How can a binder grip a surface crowded with negative charge? This site on an acyl carrier protein from Oscillospiraceae sets a few nonpolar side chains among many aspartates and glutamates, which are costly to pull out of water. The binder here is a nanobody. All structures and all shifts in binding come from computation, and none has been checked by measurement.

Target sequence: MNHTETLEKLEKIFHDYKDDLKPGELKPETTFEELDFDSLDVVDLMMACEDEFGVQIPEDAELKTVQDLLNLIEKTEA

Starting nanobody: QVQLVESGGGLVQPGGSLRLSCAASGFSIAGYPMNWYRQVPGQGLEWVTSIYPRGYAKYADSVKGRFTVSRDNPKSTVSLQMNSLKPEDTGVYYCMARPAPYSPNQHWGQGTQVTVSS

Here is the predicted structure of the unmutated complex.
Amino acid sequence: MNHTETLEKLEKIFHDYKDDLKPGELKPETTFEELDFDSLDVVDLMMACEDEFGVQIPEDAELKTVQDLLNLIEKTEA
Amino acid sequence: QVQLVESGGGLVQPGGSLRLSCAASGFSIAGYPMNWYRQVPGQGLEWVTSIYPRGYAKYADSVKGRFTVSRDNPKSTVSLQMNSLKPEDTGVYYCMARPAPYSPNQHWGQGTQVTVSS
Repeated sequence: MNHTETLEKLEKIFHDYKDDLKPGELKPETTFEELDFDSLDVVDLMMACEDEFGVQIPEDAELKTVQDLLNLIEKTEA
Repeated sequence: QVQLVESGGGLVQPGGSLRLSCAASGFSIAGYPMNWYRQVPGQGLEWVTSIYPRGYAKYADSVKGRFTVSRDNPKSTVSLQMNSLKPEDTGVYYCMARPAPYSPNQHWGQGTQVTVSS
């Protein structure tokens, strides 16, 4: 899966979670804090991402930006 | 012993409502995604909705805006409020859980019949 496809799928997941997220608003440099996500939001989002991409995201992963998540997903995909 | 038991199914007119319940025993649902699937006659098994540990919910396009899933972690129950029911919603509704994260093991209930007919 290429970088663009991964970001598109993430955008759908995040938009489904946060319904006021506009198309194109999710960028690699966007932080979870900027999206007003707390630690509980991140738990659910990470599990949804694990289901979508078939990957494991460690509970103690230090994910601060969308790029961090993209890197983790693409690193663990075969 | 993990067990899931669905209830709340029945016969209802189009436009009506039903509330399904899934009671879990043998594990705490608090850390696990919980799911509803349905077996629609002639169409096989169809994913309906998933609800994640903190309350995030996803819905199939065919049920968005009509169905609402919720969970009560202390009581180990999941509920599916089904409104504006249509004949195509007819089927056997199953609750499904993965009791451990990333586990290939899935646990299914025996199902509850929902029939939407005039």

Numbering runs sequentially along each chain and follows no antibody scheme. The binding loops are CDR1, CDR2 and CDR3, and every swap is made in the binder, on the best design so far.

## Variant 1: position 54

What happens with R to P at position 54, in CDR2?

Prediction: The variant is less likely to bind, by the model, and the starting design stays. Arginine lies against target L40 and D44, with a backbone hydrogen bond to D44. The proline variant has no reliable pose, perhaps because proline restricts the loop and lacks a backbone NH to donate.

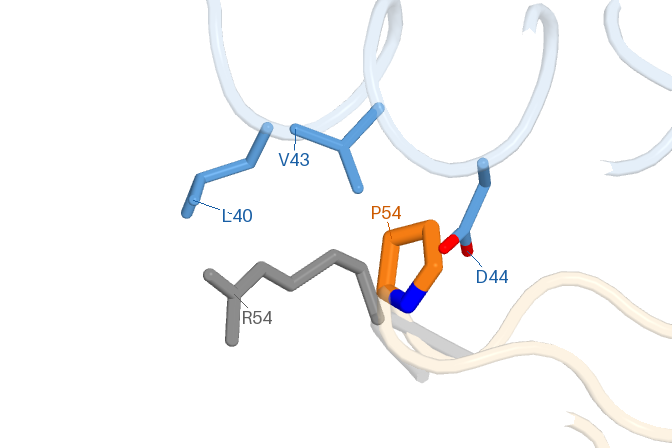
R to P at position 54, laid onto the earlier pose, with the old side chain gray, the new one orange and target L40, V43 and D44 blue. Each close-up shows one of several predicted models, with close polar atoms joined by dashes; some don't hold up in repeat predictions, and the text doesn't count them.

## Variant 2: position 58

How does K to R at position 58, in CDR2, fare?

Prediction: Predicted affinity increases, and R58 is carried forward. Lysine only grazes target D16, whereas arginine forms a salt bridge with target E52. Binder P101 also gains contact with target E50. Both side chains are positive, so arginine's reach and broad guanidinium group probably make the difference.

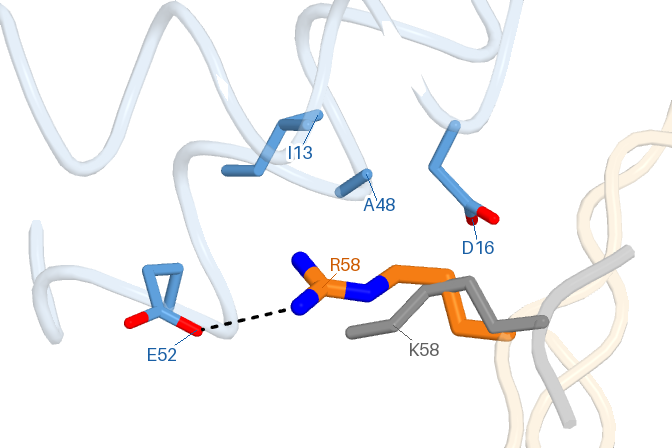
K to R at position 58, with target I13, D16, A48 and E52.

## Variant 3: positions 33 and 52

What follows from P to A at position 33, in CDR1, with Y to N at position 52, in CDR2?

Prediction: The pair is predicted to be very harmful and is dropped. Before the swaps, proline touches target M47, while tyrosine covers target D44, M47, A48 and D51 and hydrogen-bonds to D51. The variant cannot be placed with confidence, and this result alone cannot apportion the blame.

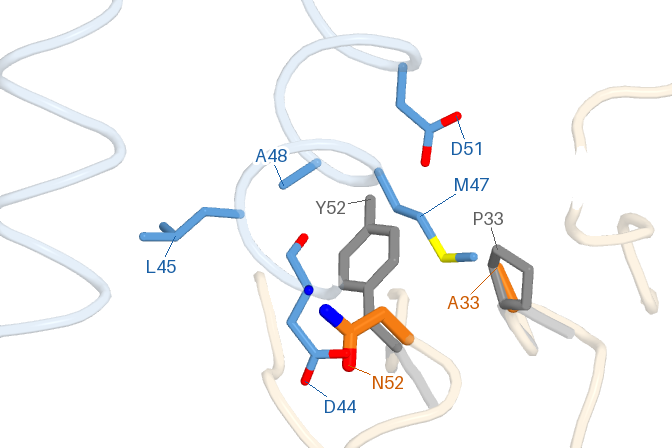
P to A at position 33 and Y to N at position 52, laid onto the earlier pose, with target D44, M47, A48 and D51.

## Variant 4: positions 52 and 56

What about Y to F at position 52 with Y to I at position 56, both in CDR2?

Prediction: Predicted affinity decreases sharply, and neither swap is kept. Binder Y52 hydrogen-bonds to target D51, and binder Y56 to target D16 while resting on Y17, D44 and A48. Removing both hydroxyls and one ring may be why no dependable pose emerges.

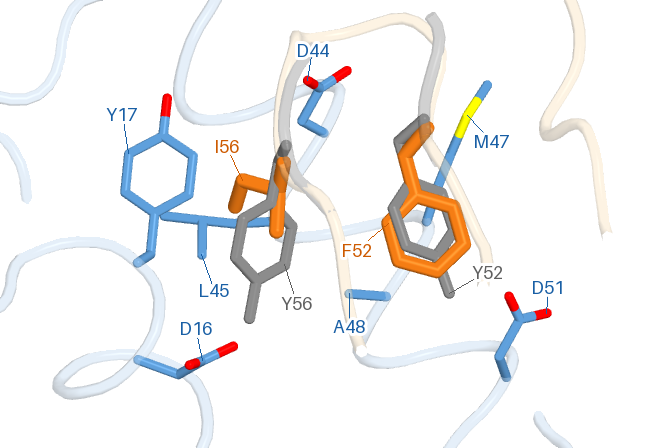
Y to F at position 52 and Y to I at position 56, laid onto the earlier pose, with target D16, Y17, D44 and D51.

## Variant 5: position 102

What does Y to F at position 102, in CDR3, do?

Prediction: The swap is predicted to be harmless but no help, so tyrosine stays. In the best design so far, it touches target G54 and hydrogen-bonds to that residue's backbone. Phenylalanine meets target E59 instead, binder P101 loses target E50, and binder Y56 and R98 gain contacts. This hydroxyl appears dispensable.

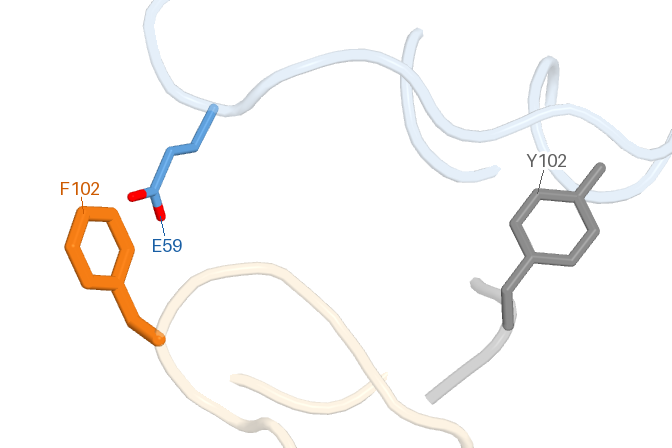
Y to F at position 102, with the old binder laid onto the new pose beside target E59.

## Variant 6: position 52

How does Y to F at position 52 fare alone?

Prediction: The variant is far less likely to bind, by the model, and is set aside. Phenylalanine retains the ring but cannot make tyrosine's hydrogen bond to target D51, and the pose becomes uncertain. That bond seems important, and its loss could suffice to explain variant 4.

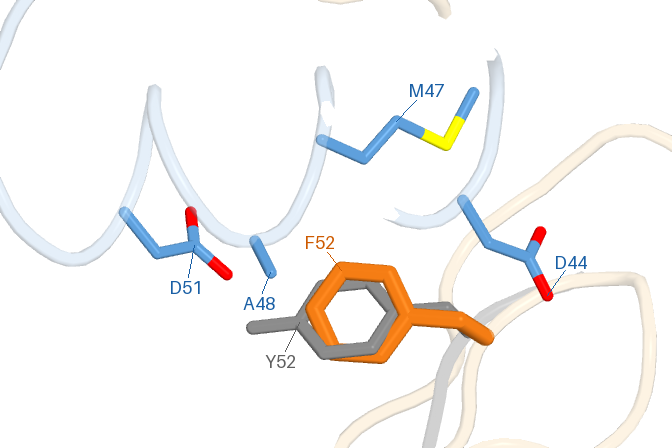
Y to F at position 52, with target D44, M47, A48 and D51.

## Variant 7: positions 55 and 100

What comes of G to R at position 55, in CDR2, with A to L at position 100, in CDR3?

Prediction: The pair is predicted to be helpful, and both swaps are kept. Arginine preserves glycine's backbone hydrogen bond to target D44, adds a salt bridge to D41, and both touches and hydrogen-bonds to Y17. Binder R54 also gains salt bridges to target D38 and D41. Leucine just brushes target M47, where alanine has no lasting contact. The contacts point toward arginine, but this variant does not separate the swaps.

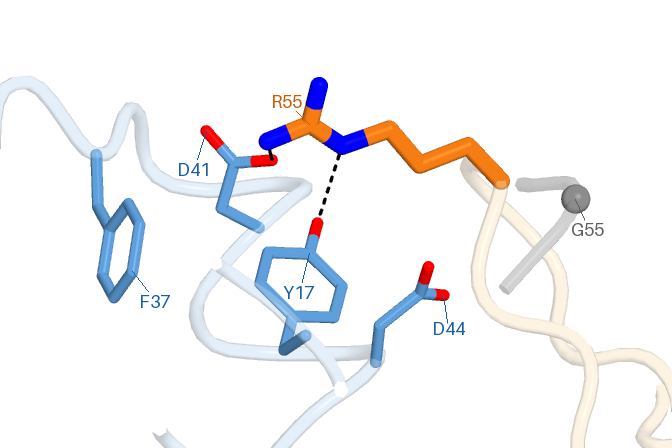
G to R at position 55, with target Y17, F37, D41 and D44.

## Variant 8: position 33

What is the effect of P to V at position 33?

Prediction: Predicted affinity decreases, so proline stays. Either residue rests against target M47, but with valine, binder Y56 loses its contact with target I13 and its hydrogen bond to D16. The branched side chain may shift how the neighbouring loop sits.

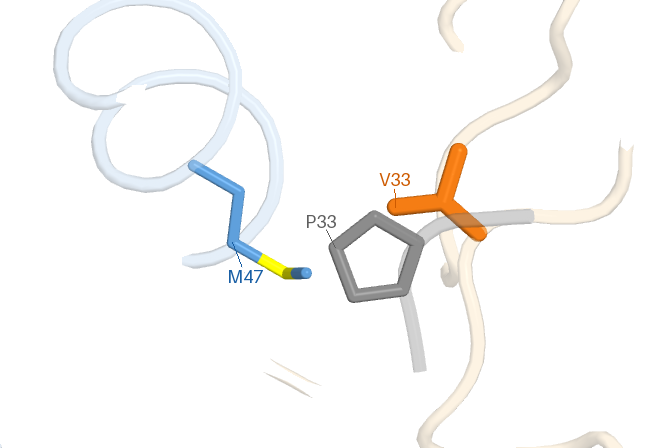
P to V at position 33, with target M47.

## Variant 9: position 52

What happens with Y to H at position 52?

Prediction: The swap is predicted to be very harmful and is discarded. No trustworthy pose remains. Histidine can form hydrogen bonds, but it is shorter and more polar, so it probably cannot both cover target M47 and A48 and reach D51 as tyrosine does.

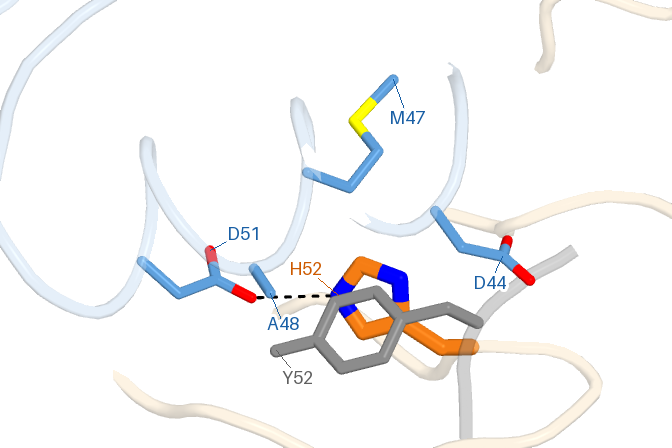
Y to H at position 52, with target D44, M47, A48 and D51.

## Variant 10: position 55

How does R to S at position 55 turn out?

Prediction: The variant is less likely to bind, by the model, and arginine stays. Serine keeps the backbone hydrogen bond to target D44 but loses Y17 and D41, and binder R54 gives up its salt bridges. With binder L100 unchanged, this supports a contribution from the arginine side chain itself.

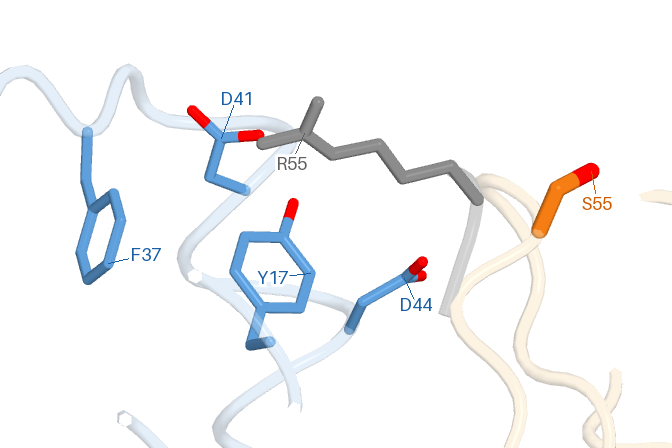
R to S at position 55, with target Y17, F37, D41 and D44.

## Variant 11: positions 52 and 56

What about Y to W at position 52 with Y to D at position 56?

Prediction: Predicted affinity decreases greatly, and both tyrosines stay. They share target D44 and A48, while their replacements have no reliable placement. Tryptophan may be too bulky, and aspartate may be repelled by target D16 and D44, but the effects cannot be separated.

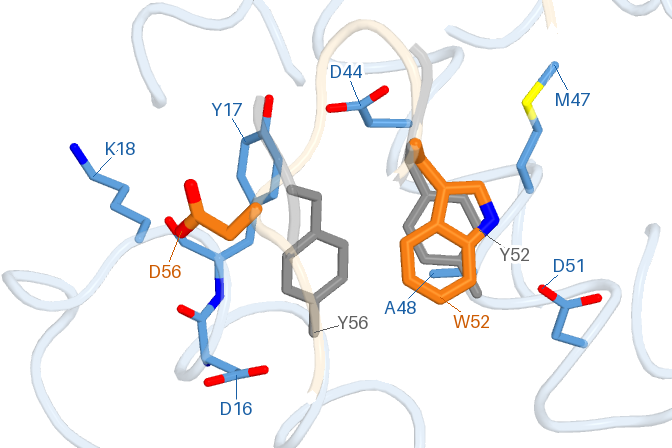
Y to W at position 52 and Y to D at position 56, laid onto the earlier pose, with target D16, D44, M47 and D51.

## Variant 12: position 53

What does P to T at position 53, in CDR2, do?

Prediction: The variant is much less likely to bind, by the model, and is dropped. Proline sits against target M47, and with threonine the pose is unresolved. Proline's ring may both supply nonpolar contact and hold the loop in shape.

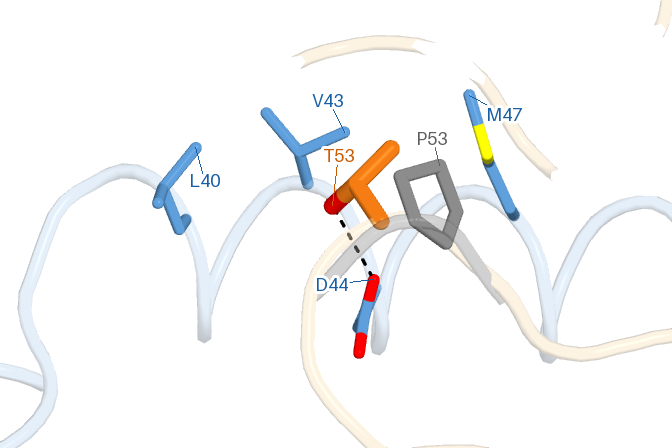
P to T at position 53, with target L40, V43, D44 and M47.

## Variant 13: position 98

How does R to H at position 98, in CDR3, fare?

Prediction: The swap is predicted to be very harmful, so arginine remains. It forms salt bridges with target E50 and D51, whereas histidine, shorter and mostly neutral, makes no lasting contact. Binder Y52 and Y56 lose contacts too, suggesting that R98 helps seat CDR2.

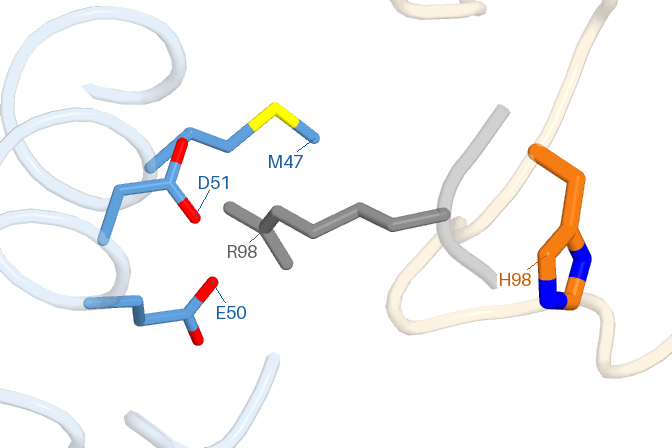
R to H at position 98, with target M47, E50 and D51.

## Variant 14: position 54

What follows from R to S at position 54?

Prediction: Predicted affinity decreases, and the swap is not kept. Serine still touches target L40 and keeps the backbone hydrogen bond to D44, but the salt bridges to D38 and D41 vanish. Binder R55 picks up target D38 while losing its packing against Y17, which apparently falls short of compensating.

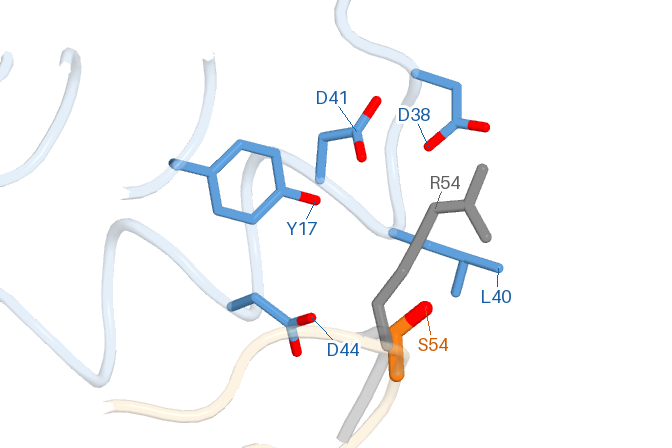
R to S at position 54, with target Y17, D38, L40, D41 and D44.

## Variant 15: position 56

What is the effect of Y to F at position 56?

Prediction: Predicted affinity is about unchanged, and tyrosine stays. Phenylalanine still lies against target D16, Y17, D44 and A48, though it loses I13 and the hydrogen bond to D16. Binder R54 loses its salt bridges, while binder R58 and D61 gain ones to target D16 and K12, respectively. The ring seems to matter more than the hydroxyl, although these shifts may mask a cost.

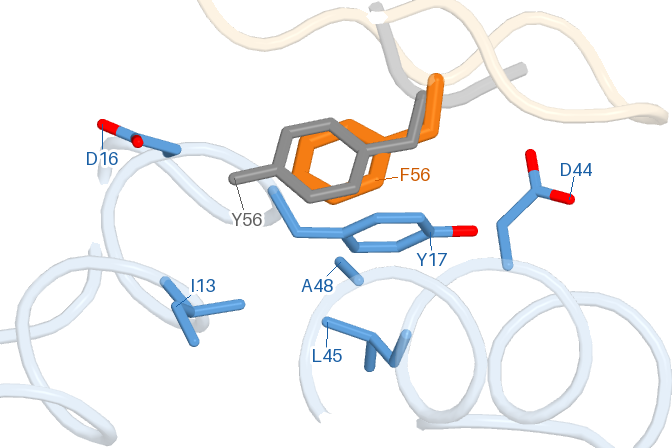
Y to F at position 56, with target I13, D16, Y17, D44 and A48.

## Variant 16: position 55

What happens with R to W at position 55?

Prediction: The variant is far less likely to bind, by the model, and is set aside. Arginine engages target Y17, D41 and D44, whereas tryptophan only skims D44. Binder Y56 also loses its hydrogen bond to target D16. A bulky, neutral ring seems poorly suited to this acidic patch.

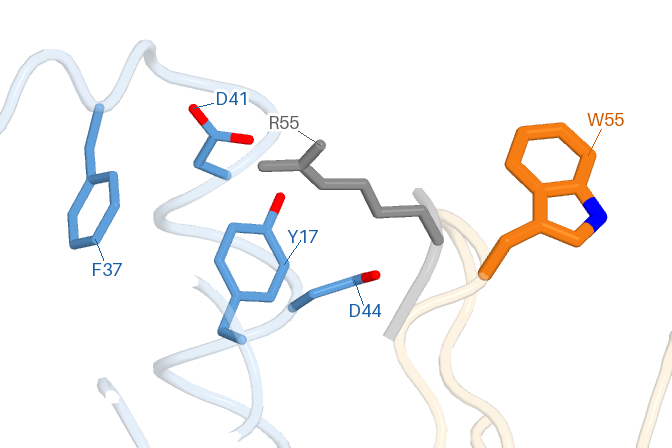
R to W at position 55, with target Y17, F37, D41 and D44.

## Variant 17: position 52

How does Y to F at position 52 fare now that the binder carries R55 and L100?

Prediction: Predicted affinity again decreases sharply, and tyrosine stays. The pose is once more uncertain, so the added contacts nearby apparently cannot replace the hydrogen bond to target D51.

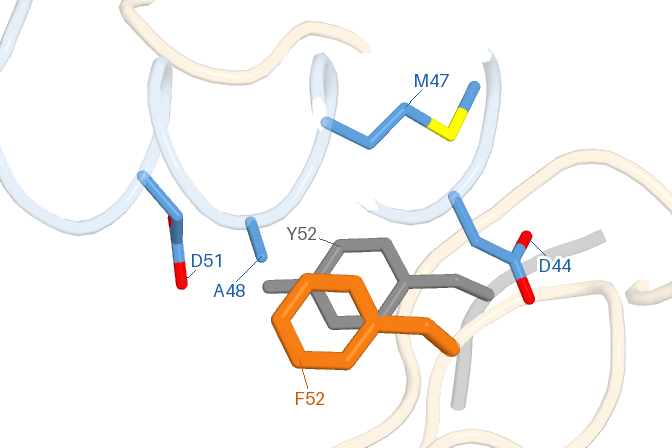
Y to F at position 52, with target D44, M47, A48 and D51.

## Variant 18: position 33

What does P to A at position 33 do alone?

Prediction: Predicted affinity increases greatly, and A33 is carried forward. Like proline, alanine touches target M47. The gains lie in CDR3, where binder R98 meets target M47, binder L100 meets target E59, and binder Y102 makes a backbone hydrogen bond to target E50. The smaller residue may let that loop settle closer. This suggests that asparagine causes the loss in variant 3, though the surrounding design differs.

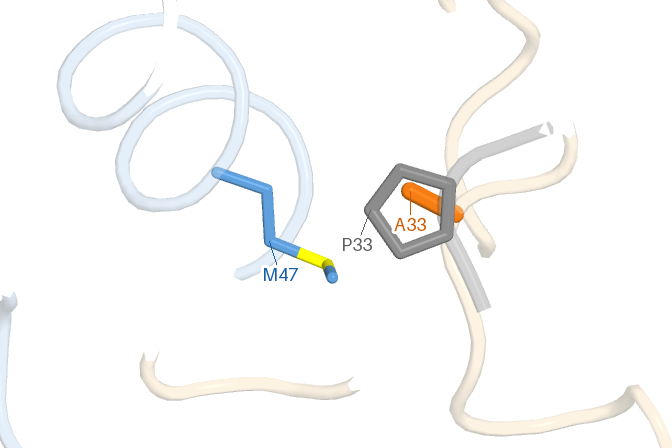
P to A at position 33, with target M47.

## Variant 19: positions 56 and 58

What comes of Y to S at position 56 with R to K at position 58?

Prediction: The pair is predicted to be very harmful and is dropped. Serine touches target Y17 and hydrogen-bonds to D44 but loses I13, D16 and A48. Lysine makes only glancing contacts in place of the salt bridge to target E52, and binder R55 loses its backbone hydrogen bond to target D44. Variant 2 suggests that lysine bears some of the cost, but the shares are unknown.

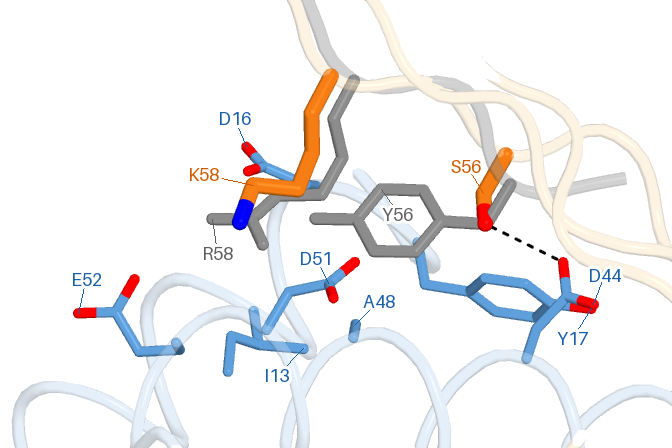
Y to S at position 56 and R to K at position 58, with target D16, Y17, D44, A48 and E52.

## The resulting design

The best design overall is variant 18, which is far more likely to bind than the start, by the model. It carries P to A at position 33, G to R at position 55, K to R at position 58 and A to L at position 100.

Final sequence: QVQLVESGGGLVQPGGSLRLSCAASGFSIAGYAMNWYRQVPGQGLEWVTSIYPRRYARYADSVKGRFTVSRDNPKSTVSLQMNSLKPEDTGVYYCMARPLPYSPNQHWGQGTQVTVSS

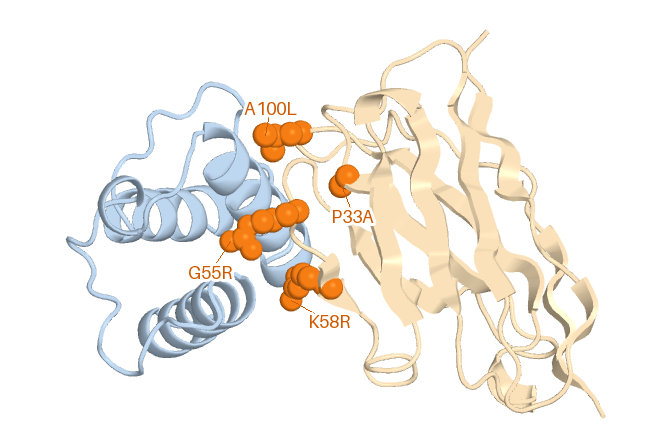
The whole final complex, with the target pale blue, the binder pale orange and side chains that differ from the start as orange spheres.

## What this target wants

The predictions favor aromatic and small nonpolar residues over the target helix bearing D44, M47, A48 and D51. Binder position 52 calls for tyrosine, hydroxyl included, whereas position 56 accepts tyrosine or phenylalanine. Beside target M47, proline is preferred to threonine at position 53, and alanine to proline or valine at position 33. The backbone of binder positions 54 to 56 hydrogen-bonds to target D44.

Around this core, the predictions favor arginines facing acids: binder R54 and R55 at the target's D38 and D41 patch, binder R58 at target E52, and binder R98 at target E50 and D51. Binder L100 adds nonpolar contact but is never tested alone, and position 102 tolerates losing its hydroxyl.

The changes to avoid, by the model, are replacing binder Y52, trading those arginines for shorter or neutral residues, and placing a branched side chain at position 33 or 53. Nonaromatic residues at position 56 also look risky, though they appear only alongside other swaps.